User: How can a highly charged minibinder grip a helical surface where greasy side chains, which favor burial, lie among polar ones that need water or hydrogen bonds? The target is a DUF1016 N-terminal domain-containing protein from Bacillota.

Target sequence: MENQLTPNNSMILEIRELLENARKNVAQQVNTQLLTTYWNIGRIIVEYEQQNQIRADYGKQTLKELSKELTREFGKGFSRSNLQNMRAFYLAYEKCQTVSGNRL

Starting binder: QKKKKKDDDDDDDDEDLEEDVEFFRSAFEEYIERRKDDGHFTDKAYRLALKLFGNFFEDFLDEIKELRRRLRELEEDE

Predicted structure:
Amino acid sequence: MENQLTPNNSMILEIRELLENARKNVAQQVNTQLLTTYWNIGRIIVEYEQQNQIRADYGKQTLKELSKELTREFGKGFSRSNLQNMRAFYLAYEKCQTVSGNRL
Amino acid sequence: QKKKKKDDDDDDDDEDLEEDVEFFRSAFEEYIERRKDDGHFTDKAYRLALKLFGNFFEDFLDEIKELRRRLRELEEDE
């Protein structure tokens, strides 16, 4: 073995740093995509209600049908209750959009 | 008495999966807590974010475990 065996220590440290950075970057991407996606689902629900002047009774039926379709296609996570939470999240976060460009 | 070694790799895979999901869950919870402390989230937005994402990671974990069970059943049928 002509090359020094110190590559084990230095090589492991470099690989560890790469893997740790990759995990951190993936976690940040997941967090951003989850927030953005749920915010936009809430936005679409609210905008559809506003454009079509849907009454409260029809709004419940619309969310029930949306929940059924999304659950059928994408699985868990789209109960009526969760869709209402996405709607509320959009409304609660909307007033922070005018400070956009700095933070999500 | 002779014992055949049972291979419990499936249980180990589930533990690795649970650790990875917990890492992402902890990263998310830390992130939204900072957003609340910085004043970017109202208390209402913070609680809604916790509700929305509290079950996402559990549902994701359950889905992967279900797929693993189905794959094991197919292998036993072969």

Model: It must offset the cost of displacing water with close packing and well-placed polar groups. All structures and binding changes here are computed, not measured. Each variant is compared with the incumbent, the best design so far.

User: What does F23L/R35K do in the binder's first helix?

Model: The starting binder has no reliable pose, so the old residues have no assignable partners. Predicted binding is essentially unchanged, and these conservative swaps leave the pose uncertain.

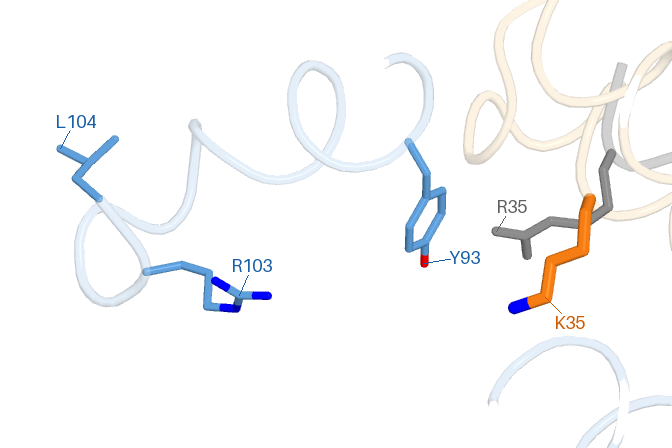
Binder R35K near target Y93, R103 and L104, with the old side chain gray, the new orange and target residues blue. Only one of the repeated predictions is pictured each time, with dashes for its possible hydrogen bonds; only those that persist from model to model count as bonds in the text.

User: And F28L/F56L, one mutation in each helix?

Model: It is predicted to diminish binding. Losing two rings may cost packing surface, though there is no dependable pose to confirm that.

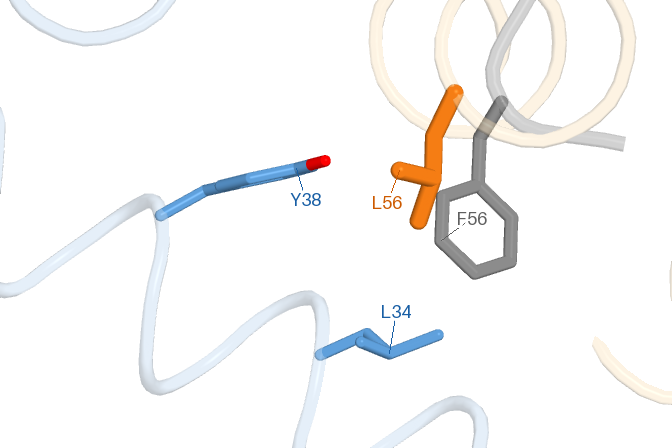
Binder F56L near target L34 and Y38.

User: What about H40Q/L52R, in the loop and second helix?

Model: The calculation disfavors it. A charge replaces a hydrophobic side chain, but with placement still uncertain, neither mutation can be singled out.

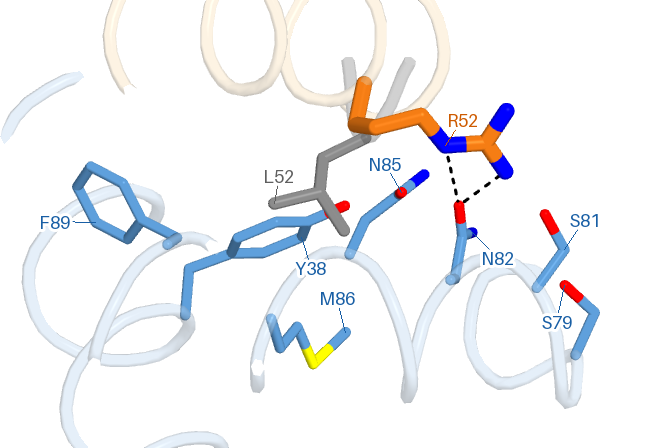
Binder L52R near target Y38, N82, N85, M86 and F89.

User: Suppose both helices gain a tyrosine, with F28Y/L52Y?

Model: That is expected to reduce affinity. Added bulk or unpaired hydroxyls could be responsible, but no trustworthy pose emerges.

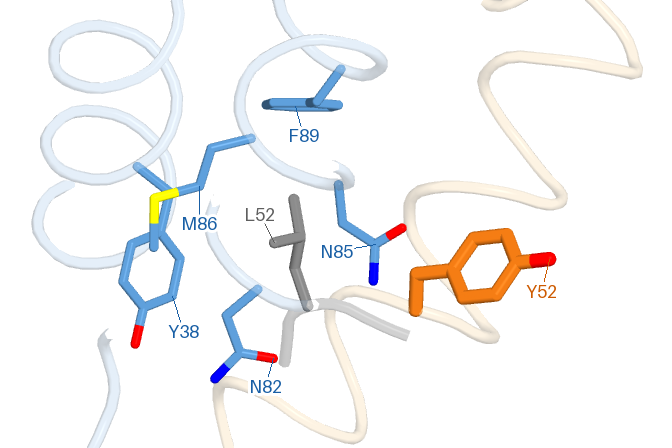
Binder L52Y near target Y38, N82, N85, M86 and F89.

User: And F28N/K51N, giving each helix a small amide?

Model: It is predicted to be harmless. The binder remains unsettled, so this says little about either position.

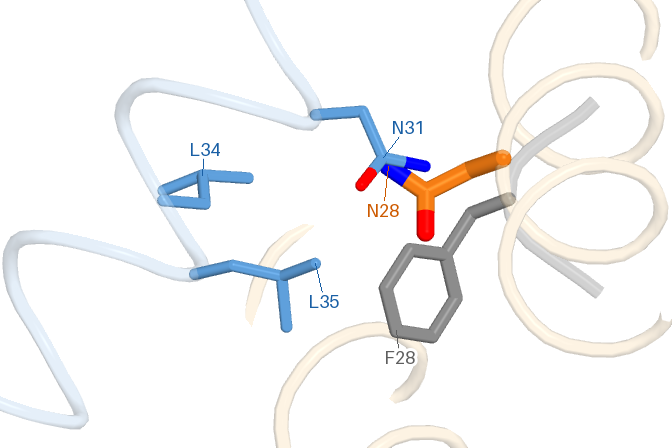
Binder F28N near target N31, L34 and L35.

User: How does D20M/F28W fare in the first helix?

Model: Predicted binding stays about level. The extra hydrophobic surface yields no clear docking arrangement.

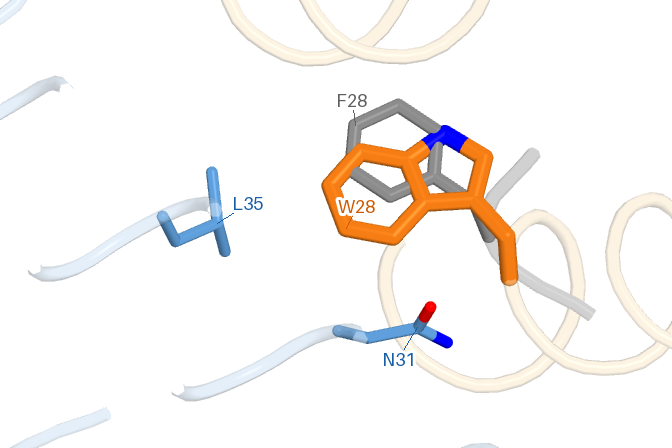
Binder F28W near target N31 and L35.

User: What of F24Y/L48F, one in each helix?

Model: The calculation shows no real preference, and the pose stays unresolved.

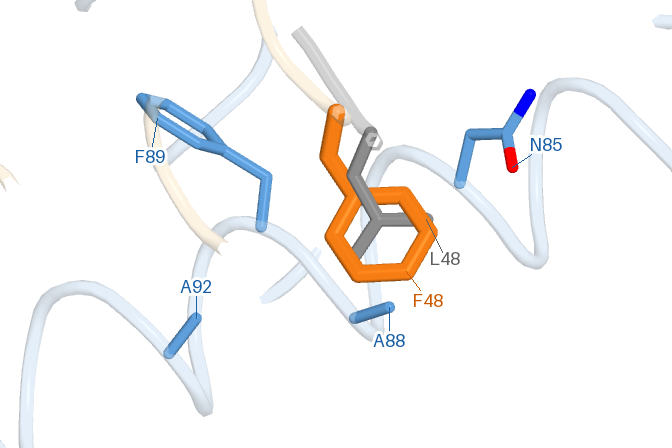
Binder L48F near target N85, A88, F89 and A92.

User: And D38Q, at the end of the first helix?

Model: Removing this charge is predicted to be harmless, without settling the pose. The starting sequence remains the incumbent.

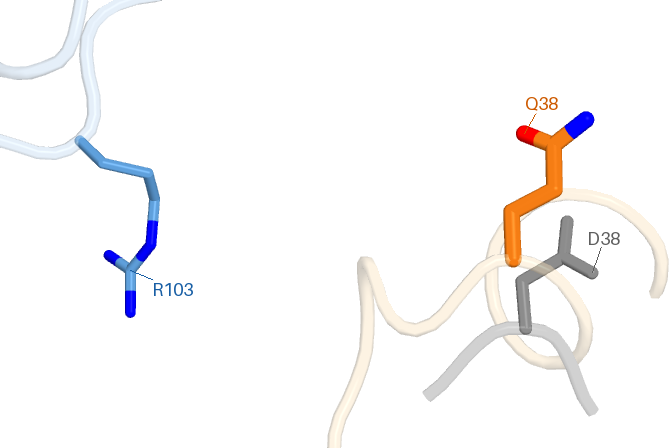
Binder D38Q near target R103.

User: What happens with L52I/F53N, neighbors in the second helix?

Model: Neither old residue has a defined partner. The pair is predicted to boost binding and becomes the incumbent, now with a credible pose. Binder I52 nestles against target Y38, N85, M86 and F89, with a backbone hydrogen bond to target N82. Binder N53 lies against target Y38 and hydrogen-bonds to it. A branched hydrophobe beside a small amide plausibly suits this partly aromatic, partly polar patch, though their contributions cannot be separated.

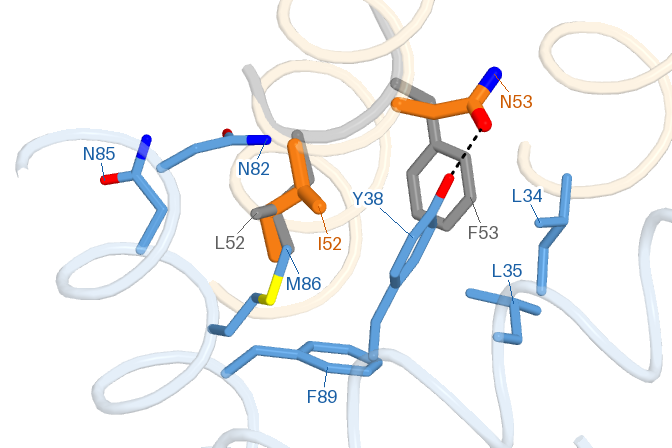
Binder L52I/F53N near target L34, L35, Y38, N82, N85, M86 and F89.

User: What about T42N in the loop?

Model: Binder T42 has no persistent target contact. The mutation is expected to enhance affinity and is kept. Binder N42 reaches target C96, which may help, as might asparagine's ease in adopting turn conformations.

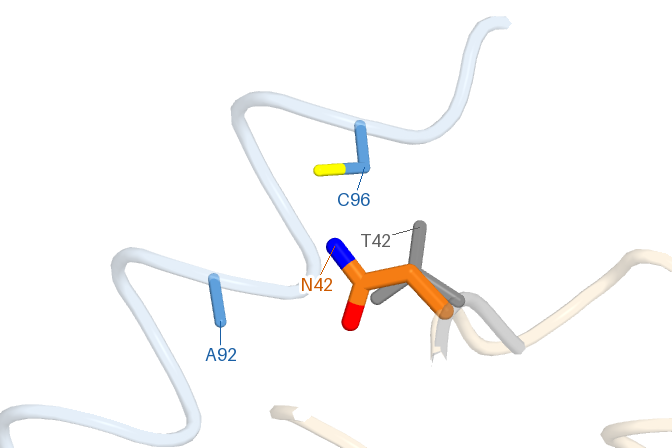
Binder T42N near target A92 and C96.

User: And F24Y/R35K in the first helix?

Model: Binder F24 rests on target A27, while binder R35 only grazes target R103 and L104. Predicted binding is improved, and both mutations carry forward. Binder Y24 covers target V26 and A27, and binder K35 lies against target L35, so broader packing may explain the gain. Each appeared earlier in a neutral pair, perhaps because the binder then lacked a settled pose.

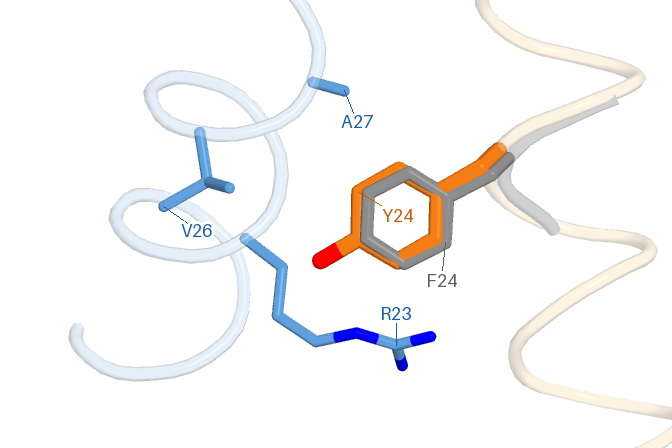
Binder F24Y near target R23, V26 and A27.

User: What does A27S/Y31I do along that helix?

Model: Binder A27 makes a backbone hydrogen bond to target N31, and binder Y31 contacts target N31 and L35. The calculation favors the pair, which joins the incumbent. Binder S27 hydrogen-bonds to target N31, and binder I31 fits against target Q28 and N31. Binder F23 also gains target A27, while binder Y24 gains target V30 and a backbone hydrogen bond to target N31. Together, the mutations may let the helix sit closer.

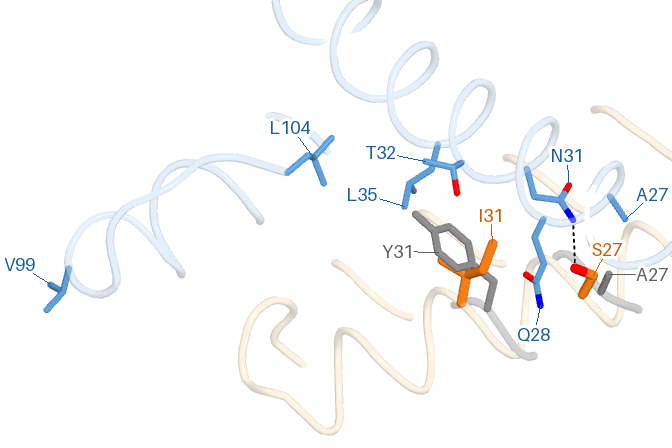
Binder A27S/Y31I near target A27, Q28, N31, T32 and L35.

User: And E19K/F23A, earlier in that helix?

Model: Binder E19 brushes target R23, and binder F23 spans target R23, K24 and A27. This variant is predicted to be harmful. Neither replacement holds a contact, and the salt bridge from binder D20 to target R23 disappears. Lost ring packing and a new positive charge near arginine are both plausible causes.

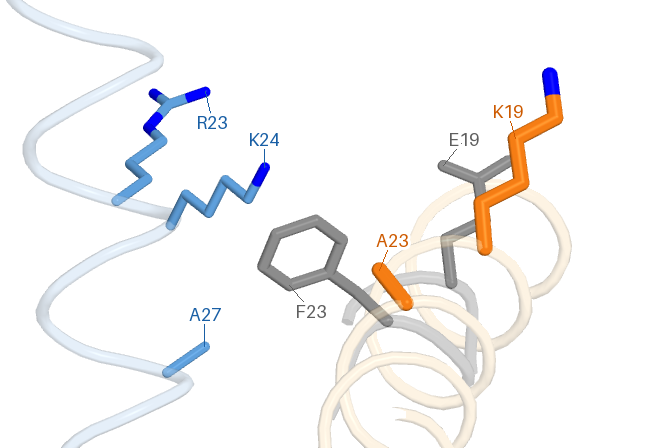
Binder E19K/F23A near target R23, K24 and A27.

User: What about I52Q/E63Q in the second helix?

Model: Binder I52 sits among target Y38, N82, N85, M86 and F89, whereas binder E63 scarcely reaches target K76. Predicted binding is sharply reduced, and the pose becomes unreliable. Burying a polar amide in isoleucine's place is the likelier cause, although neither mutation is isolated.

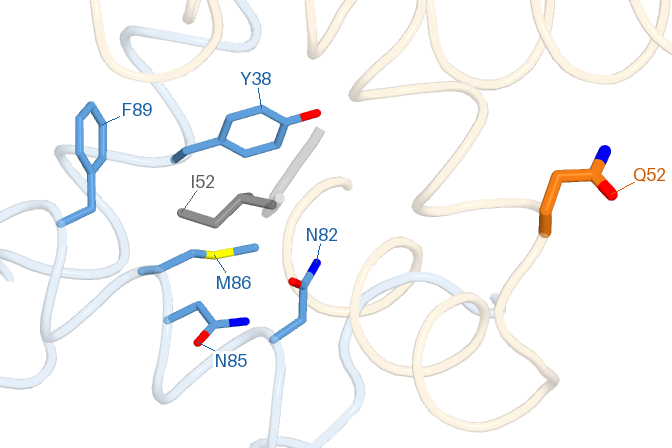
Binder I52Q, laid onto the incumbent's pose, near target Y38, N82, N85, M86 and F89.

User: How does K44E/F56V fare, also in the second helix?

Model: Binder K44 touches target A92, and binder F56 meets target Y38, G77 and F78. Predicted binding hardly moves, so the incumbent stays. Binder E44 retains target A92. Binder V56 keeps target Y38 and G77 but loses F78, and binder D59 loses target G77. Those lost contacts may be peripheral.

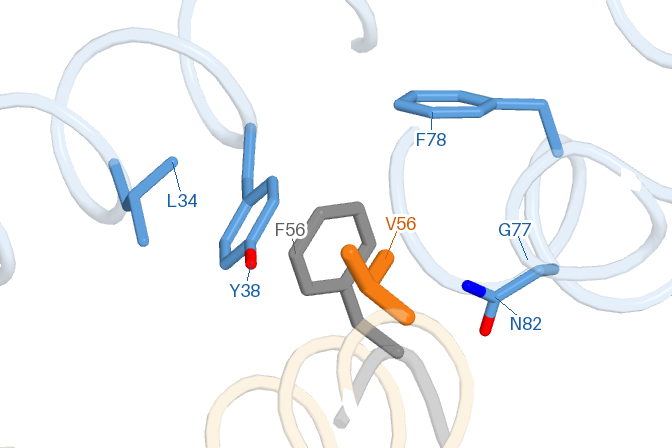
Binder F56V near target L34, Y38, G77, F78 and N82.

User: And F41L/D59G, in the loop and second helix?

Model: Binder F41 contacts target L35, F89 and Y93, and binder D59 leans on target K76 and G77. The pair is predicted to be harmless but is not adopted. Binder L41 keeps only target Y93, binder G59 merely skims its partners, and binder F56 loses target G77. The contacts do not explain why this costs so little.

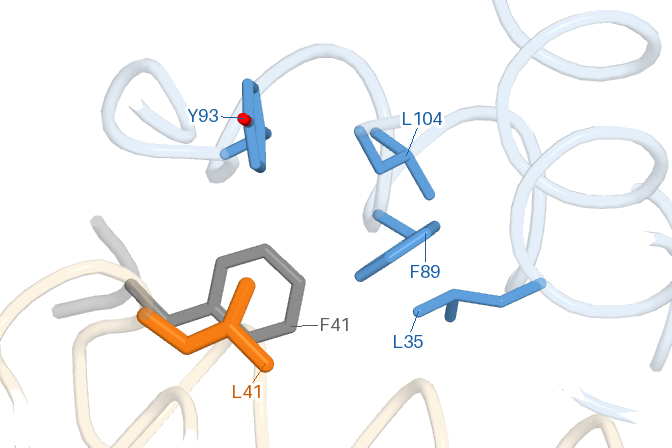
Binder F41L near target L35, F89, Y93 and L104.

User: What does K44E do alone?

Model: Binder K44 rests on target A92 at the start of the second helix. Predicted binding is about the same, and lysine stays. Glutamate makes the same contact, suggesting that charge matters little here.

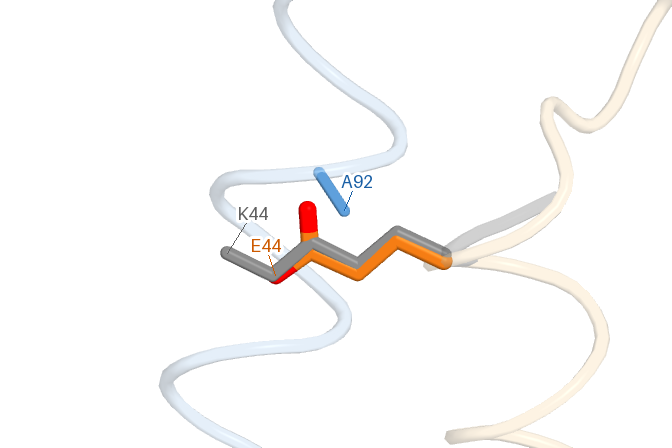
Binder K44E near target A92.

User: And F23L/H40V, in the first helix and loop?

Model: Binder F23 covers target R23, K24 and A27, while binder H40 lightly touches target Y93 and C96. The calculation finds little difference, so neither is kept. Binder L23 retains target R23 and A27, and binder V40 meets target Y93 and N102. Leucine may preserve enough of the packing that alanine loses.

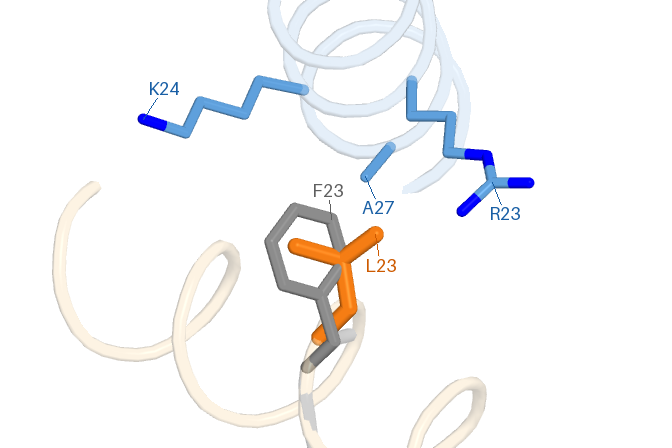
Binder F23L near target R23, K24 and A27.

User: Which design is best overall?

Model: The incumbent carrying F24Y/A27S/Y31I/R35K/T42N/L52I/F53N, which has a confident modelled interface and far better predicted binding than the start.

Final binder: QKKKKKDDDDDDDDEDLEEDVEFYRSSFEEIIERKKDDGHFNDKAYRLALKINGNFFEDFLDEIKELRRRLRELEEDE

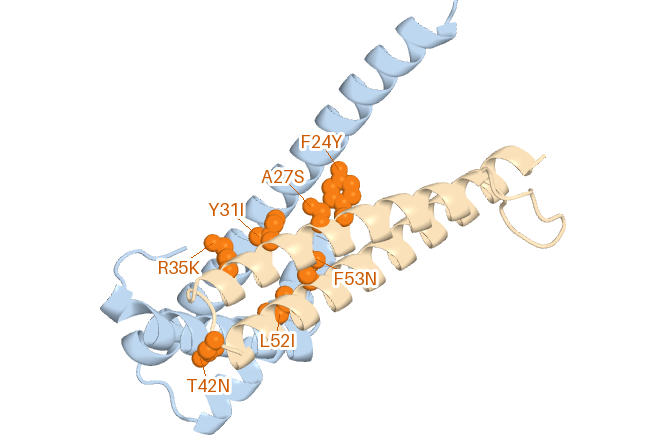
The final complex, with the target pale blue, the binder pale orange and side chains that differ from the start as orange spheres.

User: What does this target want from a binder?

Model: The predictions favor isoleucine at binder position 52, against target Y38, M86 and F89, beside an asparagine at 53 that hydrogen-bonds to target Y38. Around them, binder F28 contacts target L35 and Y38, binder L48 covers target F89, and binder N55 hydrogen-bonds to target N82.

In the binder's first helix, they favor a sizable hydrophobe at 23, tyrosine at 24, and serine at 27 with isoleucine at 31 around target N31. Binder D20 pairs with target R23, and binder K35 lies on target L35. Most of these preferences rest on paired mutations or modelled contacts; only the gain from binder N42 in the loop is isolated.

Binder positions 40, 41, 44, 56 and 59 appear tolerant. The calculations argue against shrinking binder 23 to alanine while making 19 positive, and against arginine, tyrosine or glutamine at binder 52, each of which appears only in a disfavored pair.